The starting design is an antibody Fv that sits against an Arc family DNA-binding protein from Pseudomonas, using loops from both its heavy chain (HC) and its light chain (LC).

Target sequence: MSDKKQQAAYPLRMPPSLREAVEQAAHESKRSVNAEIISRLELSLAAEQRLTEFISAERARELSDIVERNLPKKLRDAFQAEIYSAAQGGAGGVVVSGQYLGLDPDVEAHEAIMSDVVRELREAGYGADRFSFYEIDITFYPEEAAE

Starting design: VH: EVKLHQSGAELVNPGASVKISCKAPGYHIRNLTIEWVKQRPGHGLEWIGEIQLGDGDTNYNEKFKDKATFTADTSSNTAYMQLSSLTSDDSAVYYCAKNSFAYWGQGTTVTVSS VL: DIELTQSPSSMYASLGERVTITCKASQDVGNQLNWFQQKPGKSPKTLIYHANDLRDGVPSRFSGSGSGQDYSLIISSLEFEDMGIYYCLQTHSDPYTFGGGTKLELK

Predicted starting complex, target first:
């Protein structure tokens, strides 16, 4: 028996704008265009199967692990976007929250992520006052910075 | 050093209204939320509600929804609370606070004369 | 509404004594519980957020513990400046609610 046969190719025509978007997504996810397409098709078909059966517990753990590994980048990107938006509006700071970004007080590792974010903000020259599990008061002009 | 500055004490007649201000000095902070709290001697502390500066989004304690009205002036980092139809039960010290109560204003005493 | 029950309502303690003040919530507040101190004629000063995280500038003799419905504020070695009234506050659910306070007096 042979379990090393390559999968048969299926010729697929994509509109140029769709191909470009998929190529960008694959680059950001650090995987091939083929792997990106397959992953998105699997998620789409699994959504239909959810109407008739549950995903396995093993598959759910795999998805959760992927989300957990990406959480630090997700938080930093979101907070950076809020900083840019506030600065472009002429504000001197912004209050940011990880509450709807997947940050969970019941997960011990998430505390360390937030502690790291605060340290990085302070290293970059911000005033950073974490005042709840989810929230940081980020100031662009730290008090007591006299020249 | 002072994170929130409130307007001064008020002596008012029953049935009148009063408007208390709460200013975060310095530059504008986006997404700043101001909390309002009532303290009467012997009655402890009661949360009145909150307002988010910027979008003006408000959330009232149901007990106070017909008593208090929150407004804000985002350009001056100032929140306002108006108390209406004042009675002797409204005589209290009113505090503002920010950042989930990490910082408190100095308090504003409202006295409703008899 | 979530009711917060503080114990004791008042107490006397000696300098250097370990002091424990408790706050029991009527339901799980997910560590969204703050502790603050108020001295007569002064505004509140928040000591602890998120059940056990010390605010900057608060002396290290203060600590918080607990989870779920049961929380404590601990002063490891009482100092004269620690006299006042201590409150807990939950921000887990609307309306936010305060404990009734614990008055701490020098013996």
């Amino acid at each position: 028996m042979s379990d090393k046969k390559q999968q048969a190719a299926y010729p697929l025509r994509m509109p140029p704008s769709l191909r470009e978007a998929v190529e960008q997504a694959a680059h950001e996810s650090k995987r091939s265009v083929n792997a990106e397409i397959i992953s998105r098709l699997e998620l789409s078909l699994a959504a239909e199967q959810r109407l008739t059966e549950f995903i396995s517990a093993e598959r759910a753990r795999e998805l959760s692990d992927i989300v957990e590994r990406n959480l630090p980048k997700k938080l930093r990107d979101a907070f950076q976007a809020e900083i840019y938006s506030a600065a472009q509006g002429g504000a001197g700071g912004v209050v940011v929250s990880g509450q709807y970004l997947g940050l969970d007080p019941d997960v011990e590792a998430h505390e360390a992520i937030m502690s790291d974010v605060v340290r990085e903000l302070r290293e970059a020259g911000y005033g950073a006052d974490r005042f709840s599990f989810y929230e940081i008061d980020i100031t662009f002009y730290p008090e007591e910075a006299a020249e | 050093e002072v994170k929130l500055h409130q307007s001064g004490a008020e002596l008012v007649n029953p049935g009148a209204s009063v408007k208390i201000s709460c200013k975060a000095p310095g530059y504008h902070i986006r997404n700043l939320t101001i909390e309002w709290v009532k303290q009467r001697p012997g009655h402890g502390l009661e949360w009145i509600g909150e307002i988010q500066l910027g979008d003006g989004d408000t959330n009232y304690n149901e007990k106070f929804k017909d008593k208090a009205t929150f407004t804000a002036d985002t350009s001056s980092n100032t929140a306002y609370m108006q108390l209406s139809s004042l009675t002797s039960d409204d005589s209290a010290v009113y505090y503002c606070a920010k950042n989930s109560f990490a910082y408190w204003g100095q308090g504003t005493t409202v006295t409703v004369s008899s | 509404d979530i009711e917060l029950t503080q114990s004791p309502s008042s107490m006397y303690a000696s300098l250097g004594e370990r002091v424990t003040i408790t706050c029991k919530a009527s339901q799980d507040v997910g560590n969204q519980l703050n502790w603050f101190q108020q001295k007569p004629g002064k505004s509140p000063k928040t000591l602890i957020y998120h059940a056990n995280d010390l605010r900057d500038g608060v002396p290290s003799r203060f600590s918080g513990s607990g989870s779920g419905q049961d929380y404590s504020l601990i002063i490891s070695s009482l100092e004269f400046e620690d006299m006042g009234i201590y409150y807990c506050l939950q921000t887990h659910s609307d309306p936010y609610t305060f404990g009734g306070g614990t008055k701490l007096e020098l013996k």

The structures and binding effects described here are a model's predictions, presumably reasonable, but none has been measured. Numbering runs sequentially along each chain, without an antibody scheme. Binder residues carry HC or LC, and all others belong to the target.

CDR-H1 lies along the target from A91 to V95, forming backbone hydrogen bonds with G92, G93 and V95. CDR-H3 and LC Y49 gather around F131, while CDR-L2 reaches F133 and the acidic E111 and D129. Each variant is built from, and compared with, the best design so far, called the reference.

The first variant, HC Y27R in CDR-H1, is a better predicted binder. Arginine keeps the tyrosine's contacts with G92 and Y141 and adds a hydrogen bond to Y141, while HC K98 gains a salt bridge with D137. A long side chain with a polar tip seems to suit this spot, though either new interaction could contribute. This variant becomes the reference.

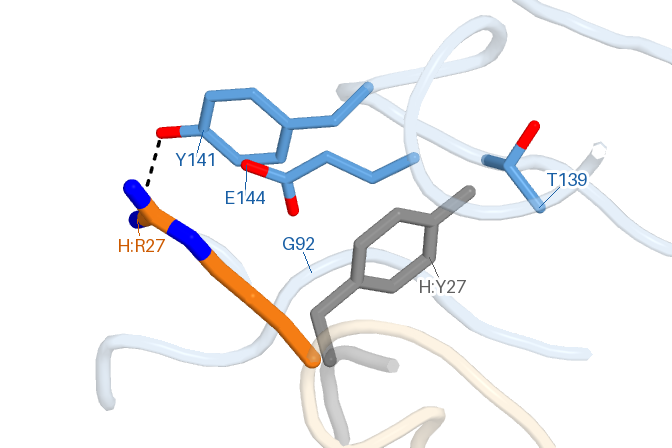
HC Y27R near target G92, T139, Y141 and E144, with the old side chain gray, the new one orange and target residues blue. Throughout, dashed lines are the polar contacts of just the one model drawn; a bond that most other predictions lack is treated as absent in the text.

HC I29R, in the same loop, leaves predicted affinity about the same. Isoleucine rests against G93 and V94, whereas arginine keeps G93, gives up V94 and forms a salt bridge with D137. The new charge pair may simply offset the lost hydrophobic contact. The reference retains isoleucine.

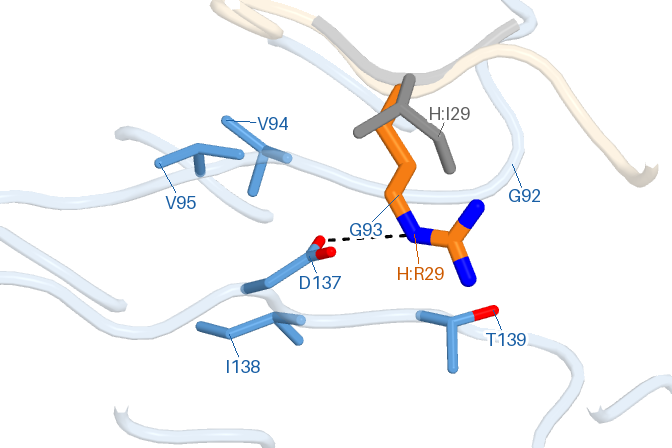
HC I29R beside target G92 to V95 and D137 to T139.

With LC R55K in CDR-L2, predicted affinity decreases. Arginine both pairs with D129 and hydrogen-bonds to the backbone of R130, but lysine manages only the salt bridge. Elsewhere, HC N31 loses its packing against V95. Charge alone appears insufficient here, probably because arginine's branched guanidinium group can serve several partners at once. Arginine stays.

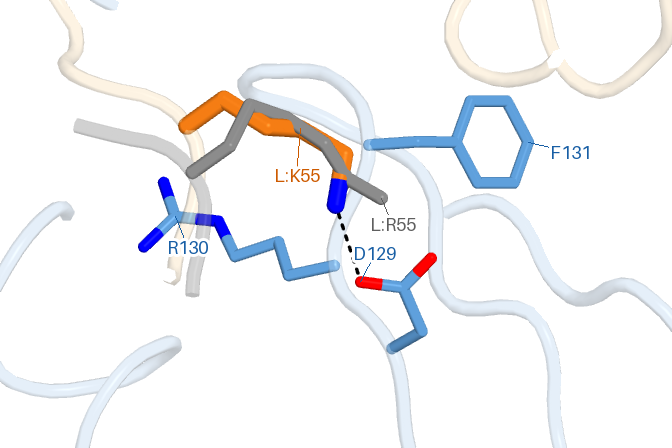
LC R55K with target D129, R130 and F131.

The neighboring replacement LC D56T is also expected to hurt. Aspartate forms a salt bridge with R122, on a target helix, while the neutral threonine finds no lasting partner. The missing charge pair is the likely cause, and aspartate is kept.

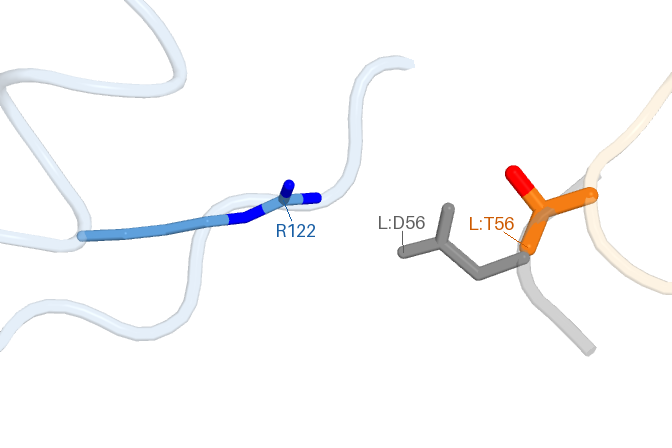
LC D56T and target R122.

In CDR-H3, HC S100D has little predicted effect. Serine and aspartate both touch F131, but aspartate also brings a negative charge close to E135. Such a pairing would ordinarily be unfavorable, and the contacts do not explain why it is tolerated. The reference is unchanged.

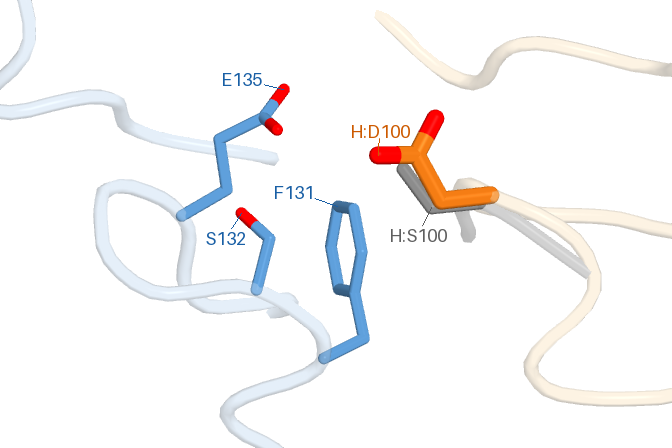
HC S100D near target F131, S132 and E135.

The CDR-H1 variant HC R30I is predicted to bind about as tightly as the reference. Arginine hydrogen-bonds to the side chain and backbone of S85 and lies against A86 and V94. Isoleucine loses the bonds to S85 but keeps that packing and extends it to A91. The main-chain hydrogen bonds to G93 and V95 survive, which suggests that they and the nonpolar contacts matter more than the charged tip. The replacement is not adopted.

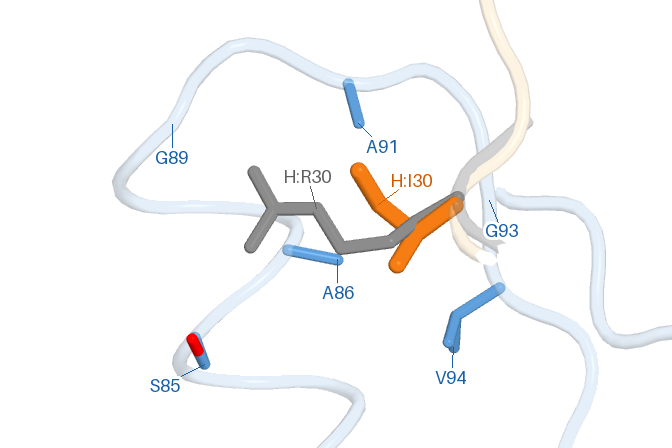
HC R30I among target S85, A86, G89, A91, G93 and V94.

For HC N31D, the next position along, the predicted effect is negative. In the reference, asparagine hydrogen-bonds to E82 and to the backbone of V95, and also nestles against V95. Aspartate loses these contacts and sets its charge near that of E82. It has a similar shape but lacks the amide's hydrogen-bond donor, and a new salt bridge from HC R30 to E82 apparently cannot compensate. Asparagine remains.

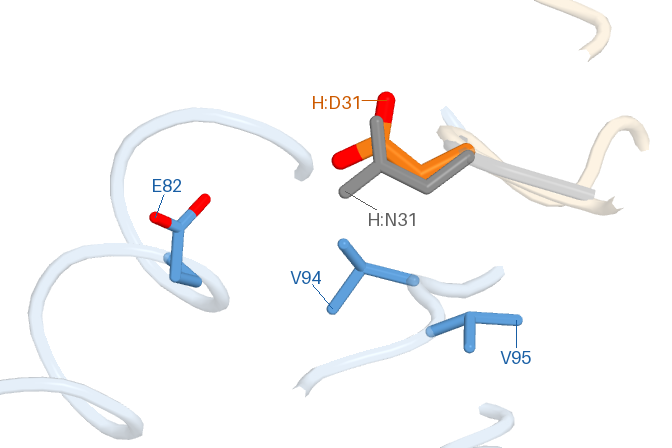
HC N31D with target E82, V94 and V95.

With HC S100K in CDR-H3, predicted affinity increases. Lysine preserves serine's contact with F131 and reaches E135 to form a salt bridge. The gain comes even though hydrogen bonds from HC N31 to E82 and from HC Y103 to D129 disappear. Since aspartate made little difference here, the benefit plausibly comes from a long, positive side chain that can engage E135. This variant is the new reference.

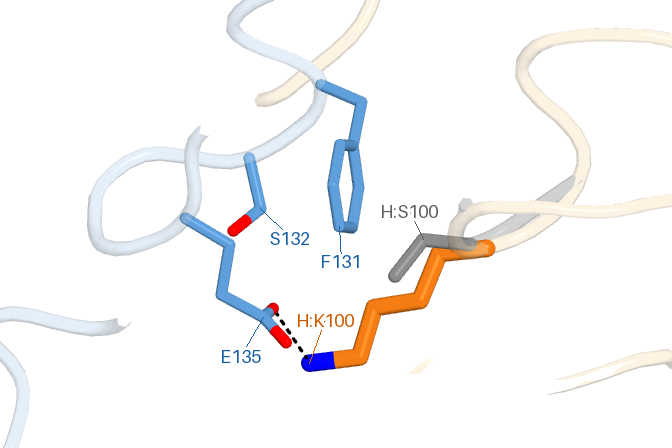
HC S100K near target F131, S132 and E135.

HC Y103F, at the end of CDR-H3, is neutral in the prediction. Tyrosine now only grazes D129, and phenylalanine does likewise, so removing the hydroxyl seems to cost little. HC A102 picks up a contact with F131, without evident benefit. The reference stays as it is.

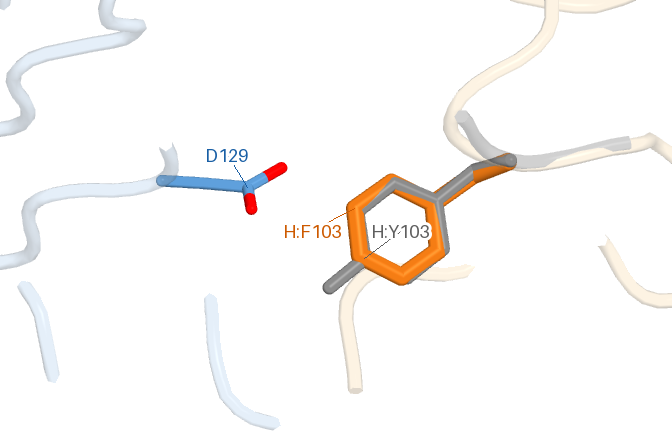
HC Y103F and target D129.

A variant combining HC Y103F with LC D53K in CDR-L2 is predicted to bind more tightly. The HC ring again makes only marginal contact with D129. On the LC, aspartate had placed a negative charge near E111, whereas lysine lies against that glutamate and forms a salt bridge with it. Because HC Y103F alone was neutral on the same reference, the gain most likely comes from turning this repulsion into attraction. Both replacements enter the reference.

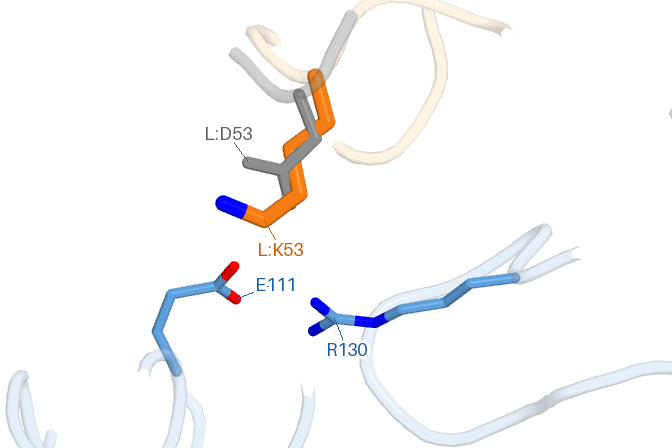
LC D53K with target E111 and R130.

HC R30K in CDR-H1 brings no clear change in predicted affinity. Lysine loses arginine's bond to the S85 backbone but still hydrogen-bonds to that serine, touches A86 and V94, and keeps the main-chain pairing with G93 and V95. HC R27 also slips away from G92. As with isoleucine, the position appears tolerant so long as packing and backbone bonds persist. Arginine is retained.

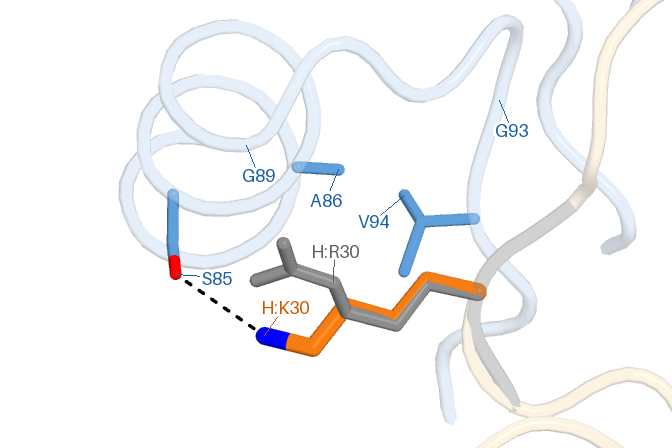
HC R30K among target S85, A86, G89, G93 and V94.

The framework variant LC Y49L is a poorer predicted binder. Tyrosine spreads across R130, F131 and S132, while leucine reaches only F131. Nearby, LC K53 no longer lies against E111, and LC R55 loses its hydrogen bond to the R130 backbone. The broad, flat ring probably both covers the target strand and helps position these neighbors, so tyrosine stays.

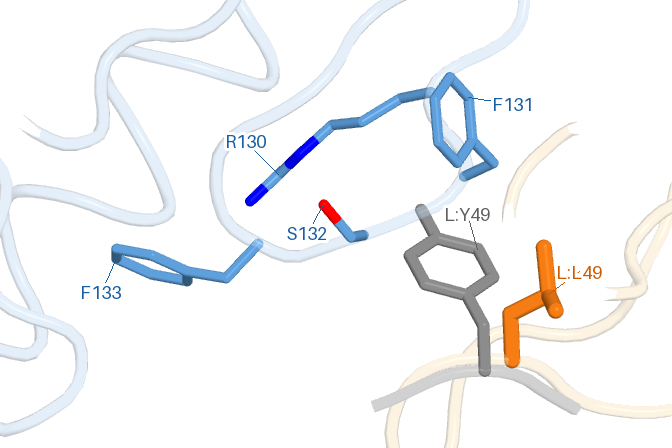
LC Y49L against target R130, F131, S132 and F133.

Predicted binding holds steady with HC F103W in CDR-H3. Where phenylalanine merely brushes D129, tryptophan donates a hydrogen bond to it. That bond seems to add little, perhaps because LC R55 already partners the aspartate. The replacement is not carried forward.

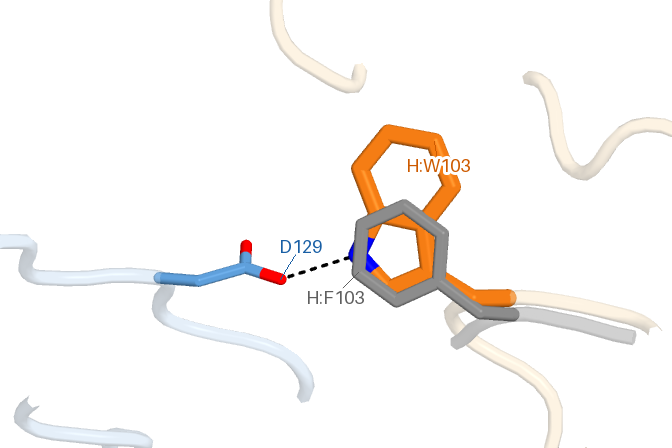
HC F103W and target D129.

HC K98L, at the base of CDR-H3, is predicted to bind far more weakly. In the reference, lysine has only a slight contact with D137, and leucine makes no consistent contact with the target. The whole pose shifts: HC R27 leaves G92 and Y141 for G93 and a salt bridge with D137, and HC H28 meets A86. The lysine's own contact is too small to explain such a loss. It may support the loops' arrangement or balance the charge near D137, and it is kept.

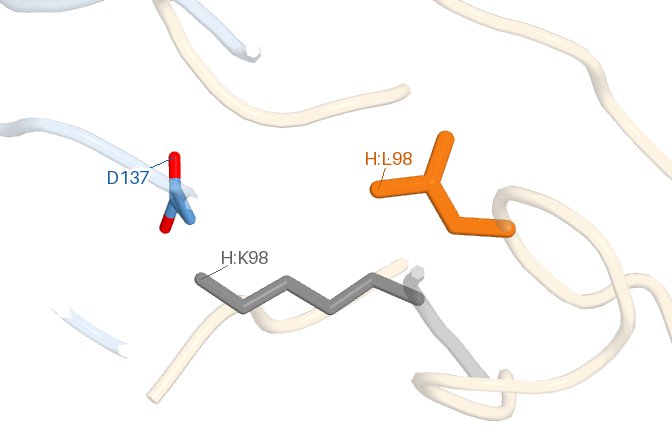
HC K98L and target D137.

HC F103S is expected neither to help nor to hurt. Phenylalanine's glancing contact with D129 gives way to a serine with no regular target partner. With tyrosine, phenylalanine, tryptophan and serine all faring alike, this CDR-H3 position appears to contribute little. The reference stands.

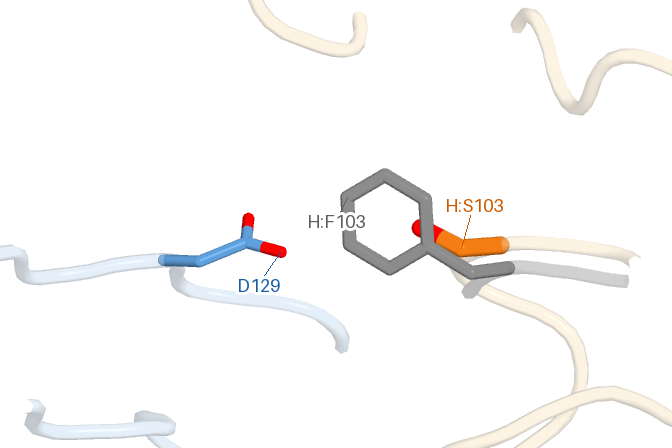
HC F103S and target D129.

The best design overall carries HC Y27R, HC S100K, HC Y103F and LC D53K. It is a far better predicted binder than the starting design, and its interface is modelled with confidence.

Final design: VH: EVKLHQSGAELVNPGASVKISCKAPGRHIRNLTIEWVKQRPGHGLEWIGEIQLGDGDTNYNEKFKDKATFTADTSSNTAYMQLSSLTSDDSAVYYCAKNKFAFWGQGTTVTVSS VL: DIELTQSPSSMYASLGERVTITCKASQDVGNQLNWFQQKPGKSPKTLIYHANKLRDGVPSRFSGSGSGQDYSLIISSLEFEDMGIYYCLQTHSDPYTFGGGTKLELK

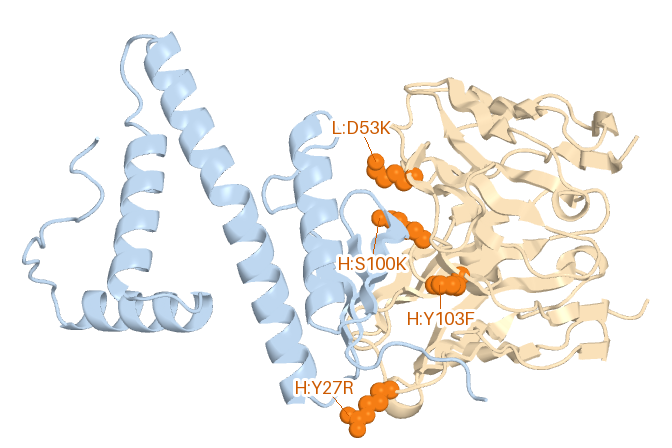
The final complex, with the target pale blue, the binder pale orange and side chains that differ from the start shown as orange spheres.

The predictions favor a binder that pairs its CDR-H1 backbone with the target from G92 to V95 and surrounds F131 with CDR-H3 and a broad aromatic ring at LC 49. Around that core they favor charges matched to individual partners: lysine at HC 100 for E135, lysine at LC 53 for E111, arginine at LC 55 for D129 and the R130 backbone, and aspartate at LC 56 for R122. They also prefer arginine at HC 27 beside Y141, a neutral hydrogen-bond donor at HC 31 beside V95, and lysine at HC 98 despite its slight direct contact.

HC 29, 30 and 103 tolerate the alternatives tried, and the new salt bridge or hydrogen bond available at HC 29 or 103 brings no predicted gain. The changes the predictions disfavor are acidic side chains facing E82 or E111, lysine for arginine at LC 55, loss of the charge at LC 56, and leucine at LC 49 or, above all, at HC 98.